Designing a minibinder for a Kazal-like domain

The binder covers a surface of loops on a Kazal-like domain-containing protein from Clupeocephala. This patch offers both nonpolar side chains to pack against and backbone groups available for hydrogen bonding.

Target sequence: MRAALVLLCLAVLYSADAEDKSRLYRRPACGDMTVTQACPLNYSPVCGNDGTTYPNECALCVHRLETNADILIVKEGRC

Starting binder, 91 residues: QEFYLSDYGGVIIRILKAEPISETRARLEGEIDDNGRITRFTRTVKIEKLGKHTLLLFTVRIRGRNVRFAYVPDKDTLYEIKSDYKNLKIQ

Here is the predicted structure of the unmutated complex.
């Protein structure tokens, strides 16, 4: 197998792996929330793509509104 | 179910028992877990309504401050009340 073909296959595998993790990301269901809205205190953590563990999805939504950042959920649970 | 207070350094609240004792009153038992220091509490509270939801309102002392809460038994959810419980938007 030529070295150039092996390098191309490795690049494709890296791209596919990155896309697979991106397919697991979900957009939080923030609805029409406002920054002043109280979140429930239920501990049901989610991991943001900013590397932050949020205590629940509502808390992530408030942070998105406060910072105007498009934070996605990479998985349920802690990071 | 654990309830997390991020504003108080990661204090956890657990509601262990929430049972009506009459049409207007309920018994609430819980604990406050302050980083492994556990304090149990019991309250007899008036049953309040907000829309279709039943609320149990109580106050506990956390790190030197009186903190007000609303427990919603039918949703097993807890809210901190910073103004008026009537302003809560329950799911």
């Amino acid at each position: 197998m030529r070295a150039a073909l092996v390098l191309l296959c490795l690049a494709v595998l890296y791209s596919a792996d990155a896309e697979d993790k991106s397919r697991l990301y979900r957009r939080p269901a923030c609805g029409d929330m406002t920054v002043t809205q109280a979140c429930p205190l239920n501990y049901s953590p989610v991991c943001g793509n900013d590397g932050t563990t949020y205590p629940n999805e509502c808390a992530l939504c408030v942070h998105r509104l406060e910072t105007n950042a498009d934070i996605l959920i990479v998985k349920e649970g802690r990071c | 179910q654990e309830f997390y207070l991020s504003d108080y350094g990661g204090v956890i609240i657990r509601i262990l028992k929430a049972e009506p004792i009459s049409e207007t009153r309920a018994r609430l038992e819980g604990e406050i877990d302050d980083n492994g220091r556990i304090t149990r509490f019991t309250r007899t509270v008036k049953i309040e309504k907000l829309g279709k939801h039943t609320l149990l309102l109580f106050t506990v002392r956390i790190r030197g401050r009186n903190v007000r809460f609303a427990y919603v038994p039918d949703k097993d959810t807890l809210y901190e009340i910073k103004s008026d419980y009537k302003n809560l938007k329950i799911q």

The patch centres on target Cys39, Pro40, Leu41, Asn42 and Tyr43, which the binder meets mainly with its N-terminus and its first and eighth strands. All structures and binding outcomes here are computer predictions, not measurements. Each design is made from, and compared with, the parent sequence, meaning the best design so far.

1. Problem: Is binding increased, decreased or unchanged by F3Y + K89H? Solution: Decreased, the prediction says. In the parent sequence, Phe3 of the first strand rests against target Leu41 and Asn42, and loop residue Lys89 touches target Gln37. The edited binder cannot be placed reliably, so its contacts are unknown, and this design alone cannot separate the edits.

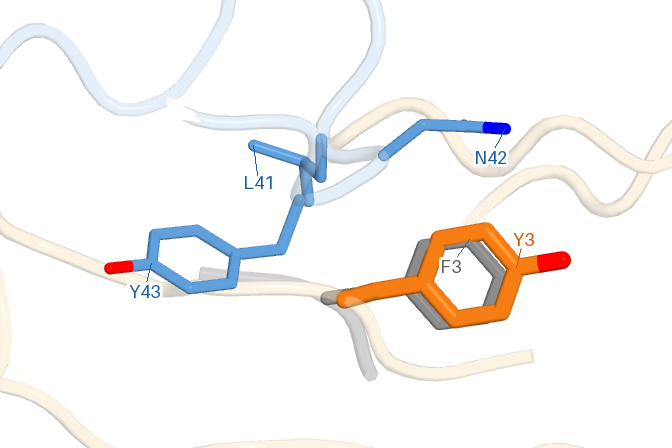
F3Y is shown with target Leu41, Asn42 and Tyr43, with the old side chain gray, the new one orange and the target residues blue. Each close-up shows one of several predicted models, with close polar atoms joined by dashes; the discussion ignores those that don't recur across predictions.

2. Problem: If the parent sequence acquires F3Y alone, which way does binding move? Solution: Downward, by prediction. Tyrosine adds a hydroxyl to the ring that lies against target Leu41 and Asn42, and no dependable bound arrangement emerges. The polar group may be awkward to accommodate in this parent sequence, and it could account for the first result without K89H.

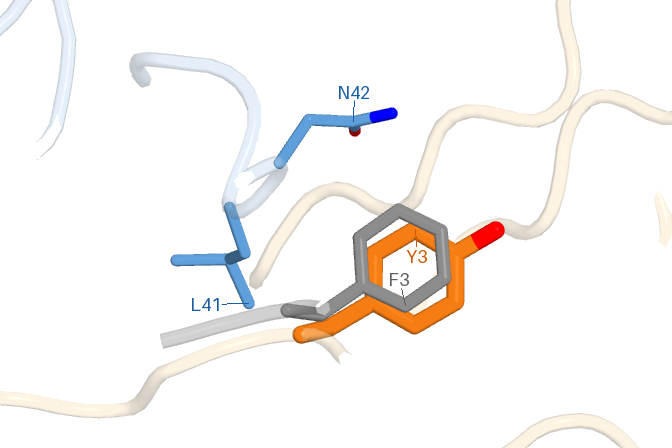
F3Y is shown beside target Leu41 and Asn42.

3. Problem: What does D33E do to binding? Solution: It leaves predicted binding about the same, and is not kept. Binder position 33, in the third strand, makes no lasting target contact as either aspartate or glutamate. Lengthening a side chain there while preserving its charge plausibly disturbs little.

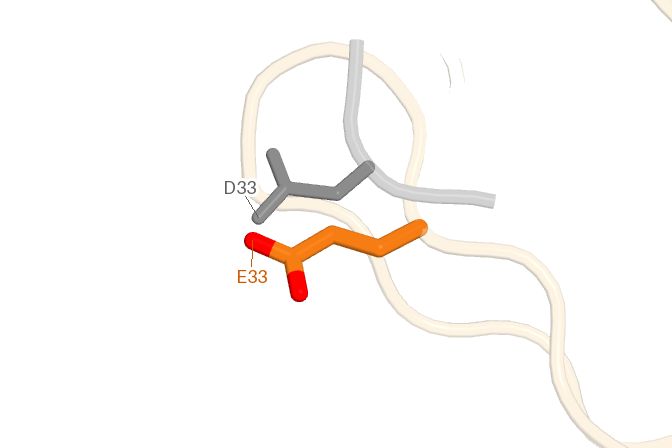
D33E is shown with no target residue near enough to draw.

4. Problem: Does F3Y + T77V increase binding, decrease it or leave it unchanged? Solution: Predicted binding decreases. Binder Tyr3 still lies against target Leu41 and Asn42, and Val77 in the eighth strand touches target Asn42 as threonine does. Binder Gln1, however, loses its contact with that asparagine. Since F3Y alone is unfavorable, the role of T77V is unclear.

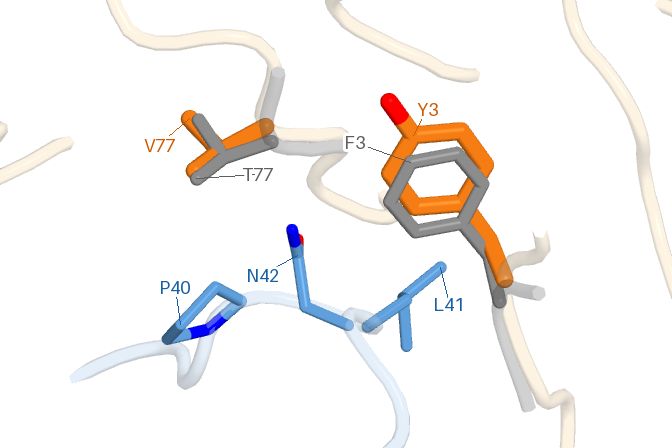
F3Y + T77V is shown with target Pro40, Leu41 and Asn42.

5. Problem: Suppose the parent sequence takes on E2D + F3Y; where does binding go? Solution: Downward, as modelled. The shorter Asp2 keeps the binder's backbone hydrogen bond to target Tyr43, and Tyr3 keeps the packing against target Leu41 and Asn42. These contacts do not explain the decline, though F3Y is again a suspect.

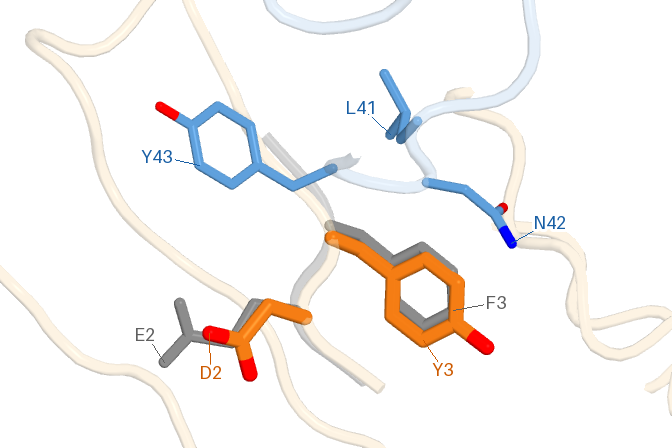
E2D + F3Y is shown with target Leu41, Asn42 and Tyr43.

6. Problem: How does L28V affect binding? Solution: It greatly enhances predicted binding, and this design becomes the parent sequence. Neither leucine nor valine at this third-strand position holds a target contact, yet binder Gln1 gains a hydrogen bond to target Asn42. The effect is presumably indirect: valine is smaller and suits strands well, so it may help the fold present its binding edge.

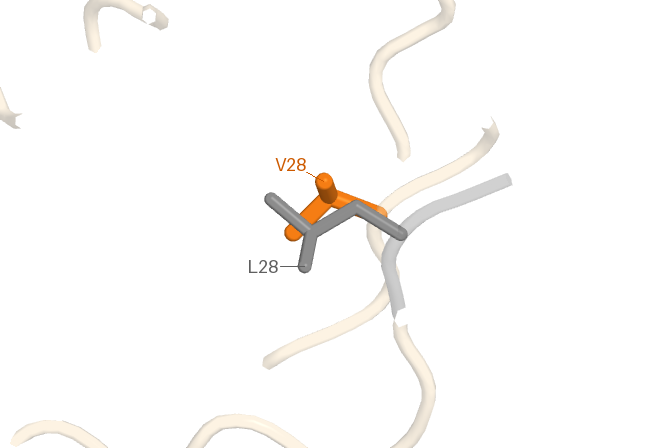
L28V is shown with no target residue within drawing range.

7. Problem: Is binding higher, lower or the same with L78S? Solution: Far lower, by prediction. Binder Leu78, in the eighth strand, packs against target Leu41 while its backbone hydrogen-bonds to target Leu41 and Asn42. The serine design has no trustworthy placement. Serine offers the same backbone groups, which suggests that the nonpolar side chain helps hold them in position.

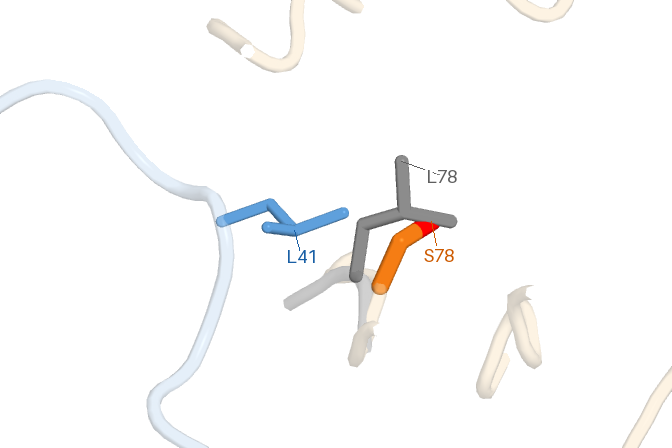
L78S is shown beside target Leu41.

8. Problem: Which direction does binding take if the parent sequence acquires L88M? Solution: Steeply downward, as computed. Binder Leu88 sits in a loop and only grazes target Ala38, while methionine makes no consistent contact. Binder Tyr79 now reaches that alanine, but Gln1 loses its packing against target Asn42, Asp76 its hydrogen bond to the same residue, and Glu2 its backbone bond to target Tyr43. The leucine may therefore support the interface indirectly.

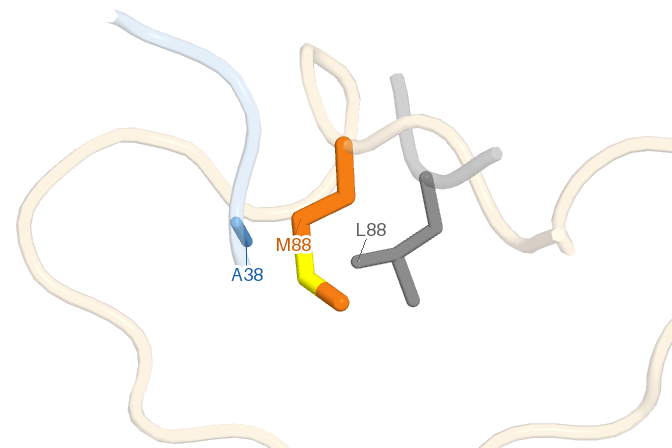
L88M is shown beside target Ala38.

9. Problem: What does F3W + L88Y do to binding? Solution: It severely impairs predicted binding. Larger aromatic side chains replace binder Phe3, against target Leu41 and Asn42, and binder Leu88, near target Ala38. Crowding is possible, but the complex is too uncertain to show it, and neither edit can be singled out.

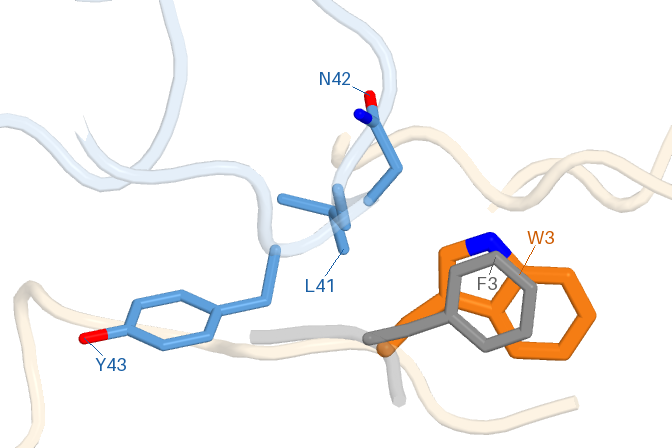
F3W is shown with target Leu41, Asn42 and Tyr43.

10. Problem: Is binding increased, decreased or unchanged by L78K? Solution: Greatly decreased, the prediction says. A charged side chain replaces the leucine against target Leu41, and the binder again finds no reliable position. With small serine and long lysine both faring badly, the likely requirement is nonpolar bulk.

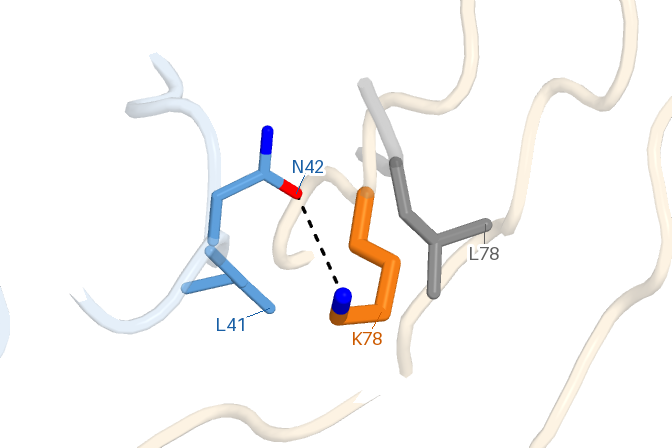
L78K is shown with target Leu41 and Asn42.

11. Problem: If the parent sequence acquires N66E + T77V, which way does binding move? Solution: Far downward, as modelled. Binder position 66, in the seventh strand, has no regular target contact before or after. Binder Thr77 packs against target Asn42, whereas valine only skims it and target Pro40. Binder Gln1 also loses its hold on target Asn42, and binder Glu2 its backbone bond to target Tyr43. Either edit, or both, could be responsible.

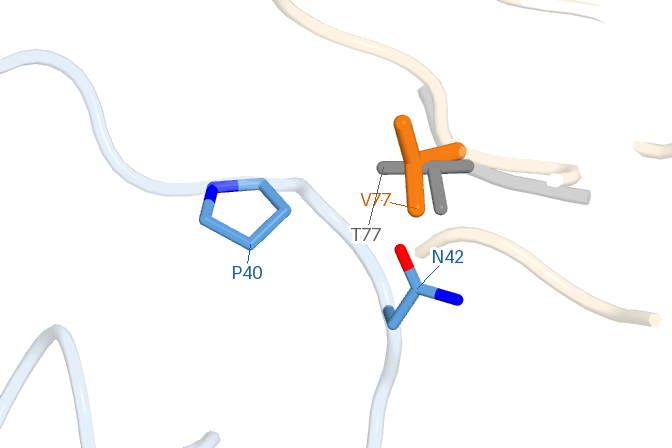
T77V is shown with target Pro40 and Asn42.

12. Problem: How does Y4H + T77A affect binding? Solution: It enhances predicted binding, and both edits join L28V in the parent sequence. In the first strand, His4 preserves tyrosine's backbone bond to target Leu41 and packing against target Tyr43, but gives up target Pro55. Binder Ala77 only brushes target Pro40 and Asn42, while binder Gln1 gains a hydrogen bond to the backbone of target Tyr43. Smaller side chains may let the N-terminus settle better, though neither edit is tested alone.

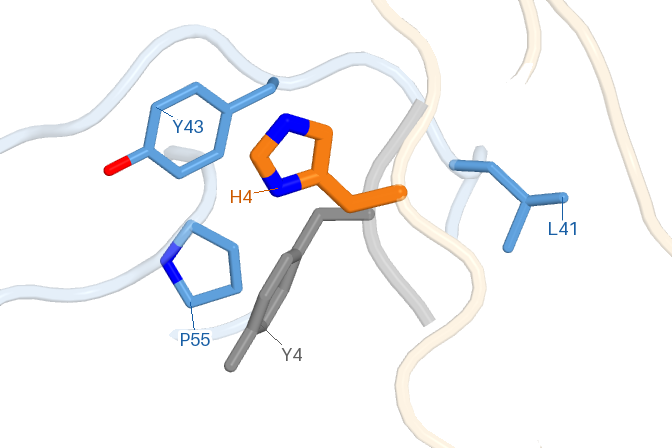
Y4H is shown with target Leu41, Tyr43 and Pro55.

13. Problem: Does Q1E increase binding, decrease it or leave it unchanged? Solution: Predicted binding decreases. Binder Gln1 rests on target Asn42 and hydrogen-bonds to the backbone of target Tyr43, whereas glutamate hardly reaches that tyrosine. Glutamine's amide can donate a hydrogen bond and a carboxylate cannot, which probably matters here.

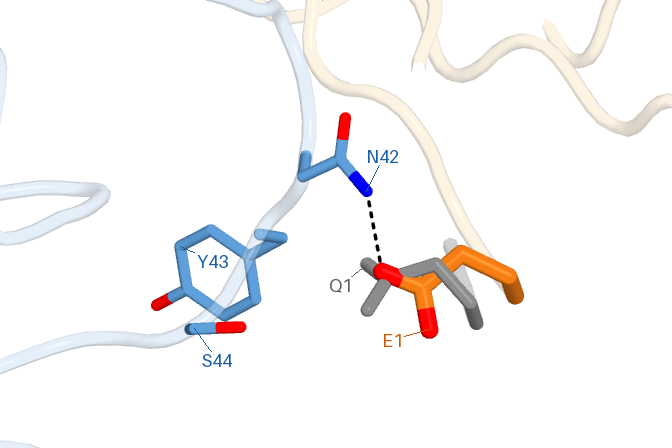
Q1E is shown with target Asn42, Tyr43 and Ser44.

14. Problem: Suppose the parent sequence takes on H4D; where does binding go? Solution: Downward, by prediction. Binder Asp4 retains the backbone bond to target Leu41 and the contact with target Tyr43, so the contacts give no explanation. A small charged group may simply be a poorer partner for that aromatic ring than histidine is.

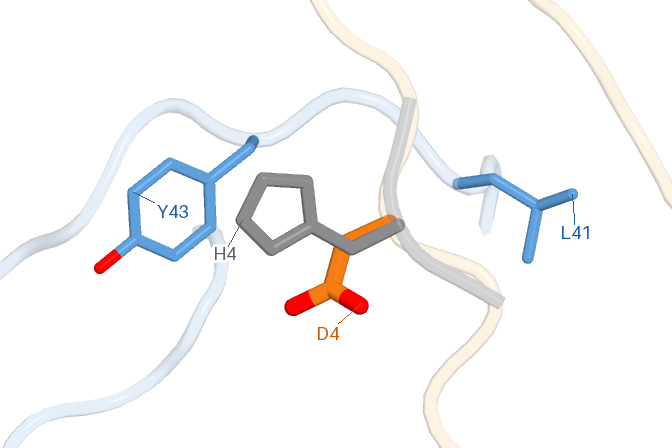
H4D is shown with target Leu41 and Tyr43.

15. Problem: What does F3Y do to binding in the current parent sequence? Solution: It leaves predicted binding essentially unchanged, and is not kept. Tyrosine meets target Leu41 and Asn42 as phenylalanine does. The same edit is unfavorable in design 2, so its cost apparently depends on the surrounding sequence, which now carries L28V + Y4H + T77A.

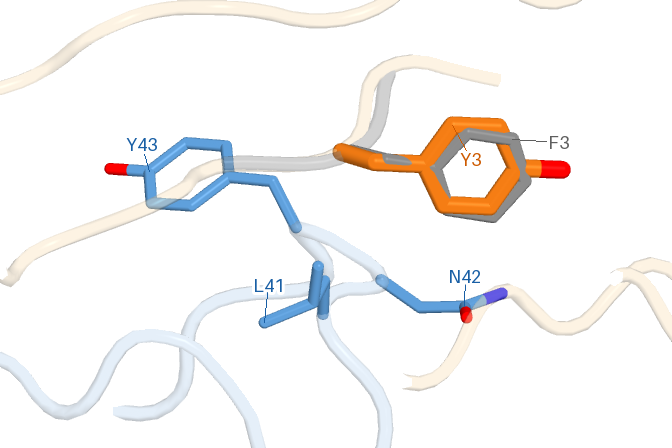
F3Y is shown with target Leu41, Asn42 and Tyr43.

16. Problem: Is binding higher, lower or the same with E2Q + L5W? Solution: About the same, as computed, so the parent sequence stands. Binder Gln2 keeps the backbone bond to target Tyr43, which needs no side-chain charge. In the first strand, Leu5 packs against target Leu41, while tryptophan makes only glancing contact. Both edits may be tolerated, or their effects may cancel.

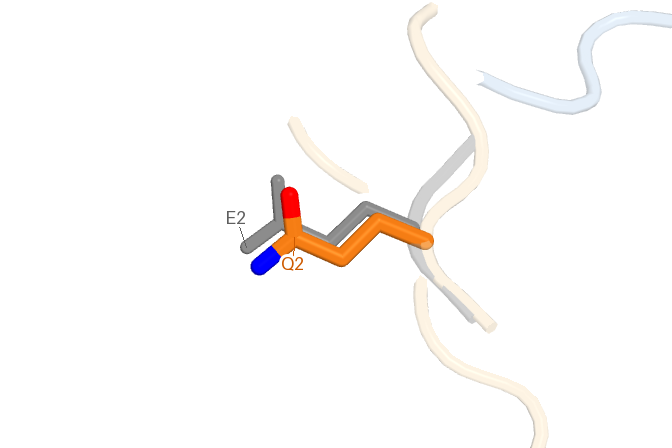
E2Q is shown with no target residue near enough to draw.

17. Problem: Which direction does binding take if the parent sequence acquires E2L + F3L? Solution: Sharply downward, as modelled. The binder shifts, and neither leucine maintains the old contacts with target Leu41, Asn42 and Tyr43. Binder Gln1 lets go too, and His4 trades its backbone bond to target Leu41 for packing against target Asn42. Binder Leu5 now packs against target Tyr43 and bonds to its backbone. The strand seems to slip along the target, perhaps for lack of the aromatic ring, although the edits are not separated.

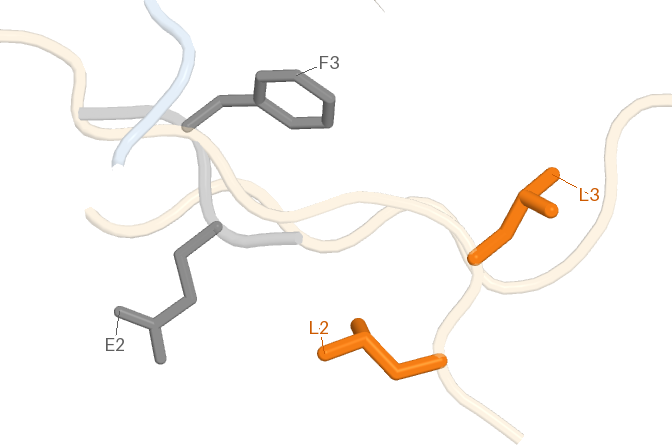
E2L + F3L is shown with the old binder laid onto the new pose and no target residue close enough to draw.

The best design overall is design 12, which carries L28V + Y4H + T77A and is predicted to bind far better than the starting binder.

Final sequence: QEFHLSDYGGVIIRILKAEPISETRARVEGEIDDNGRITRFTRTVKIEKLGKHTLLLFTVRIRGRNVRFAYVPDKDALYEIKSDYKNLKIQ

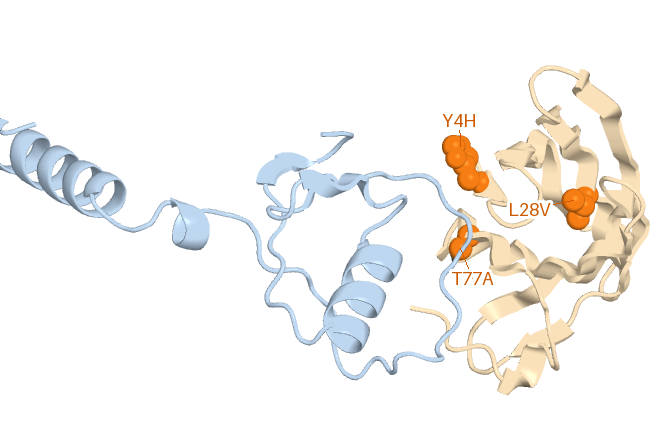
The whole final complex is shown with the target pale blue, the binder pale orange and the side chains changed by L28V + Y4H + T77A as orange spheres.

The predictions favor a binder that pairs with the backbone of target Leu41 through Tyr43, using binder positions 2, 4, 76 and 78, and surrounds target Leu41 with nonpolar side chains: binder Phe3, Leu5, Phe69 and Leu78. Further along, binder Tyr79 covers target Cys39 and Pro40, while binder Lys89 touches target Gln37 and forms a salt bridge with target Asp32.

Within the binder, the favored choices are a neutral amide at position 1, phenylalanine at 3 (tyrosine is tolerated in the final sequence), histidine at 4 together with alanine at 77, and leucine at 78. Valine at 28 and leucine at 88 also matter, despite little or no target contact. The predictions argue against acidic side chains at 1 and 4, polar or charged ones at 78, methionine at 88, and combinations that pull the N-terminus away from target Asn42 and Tyr43.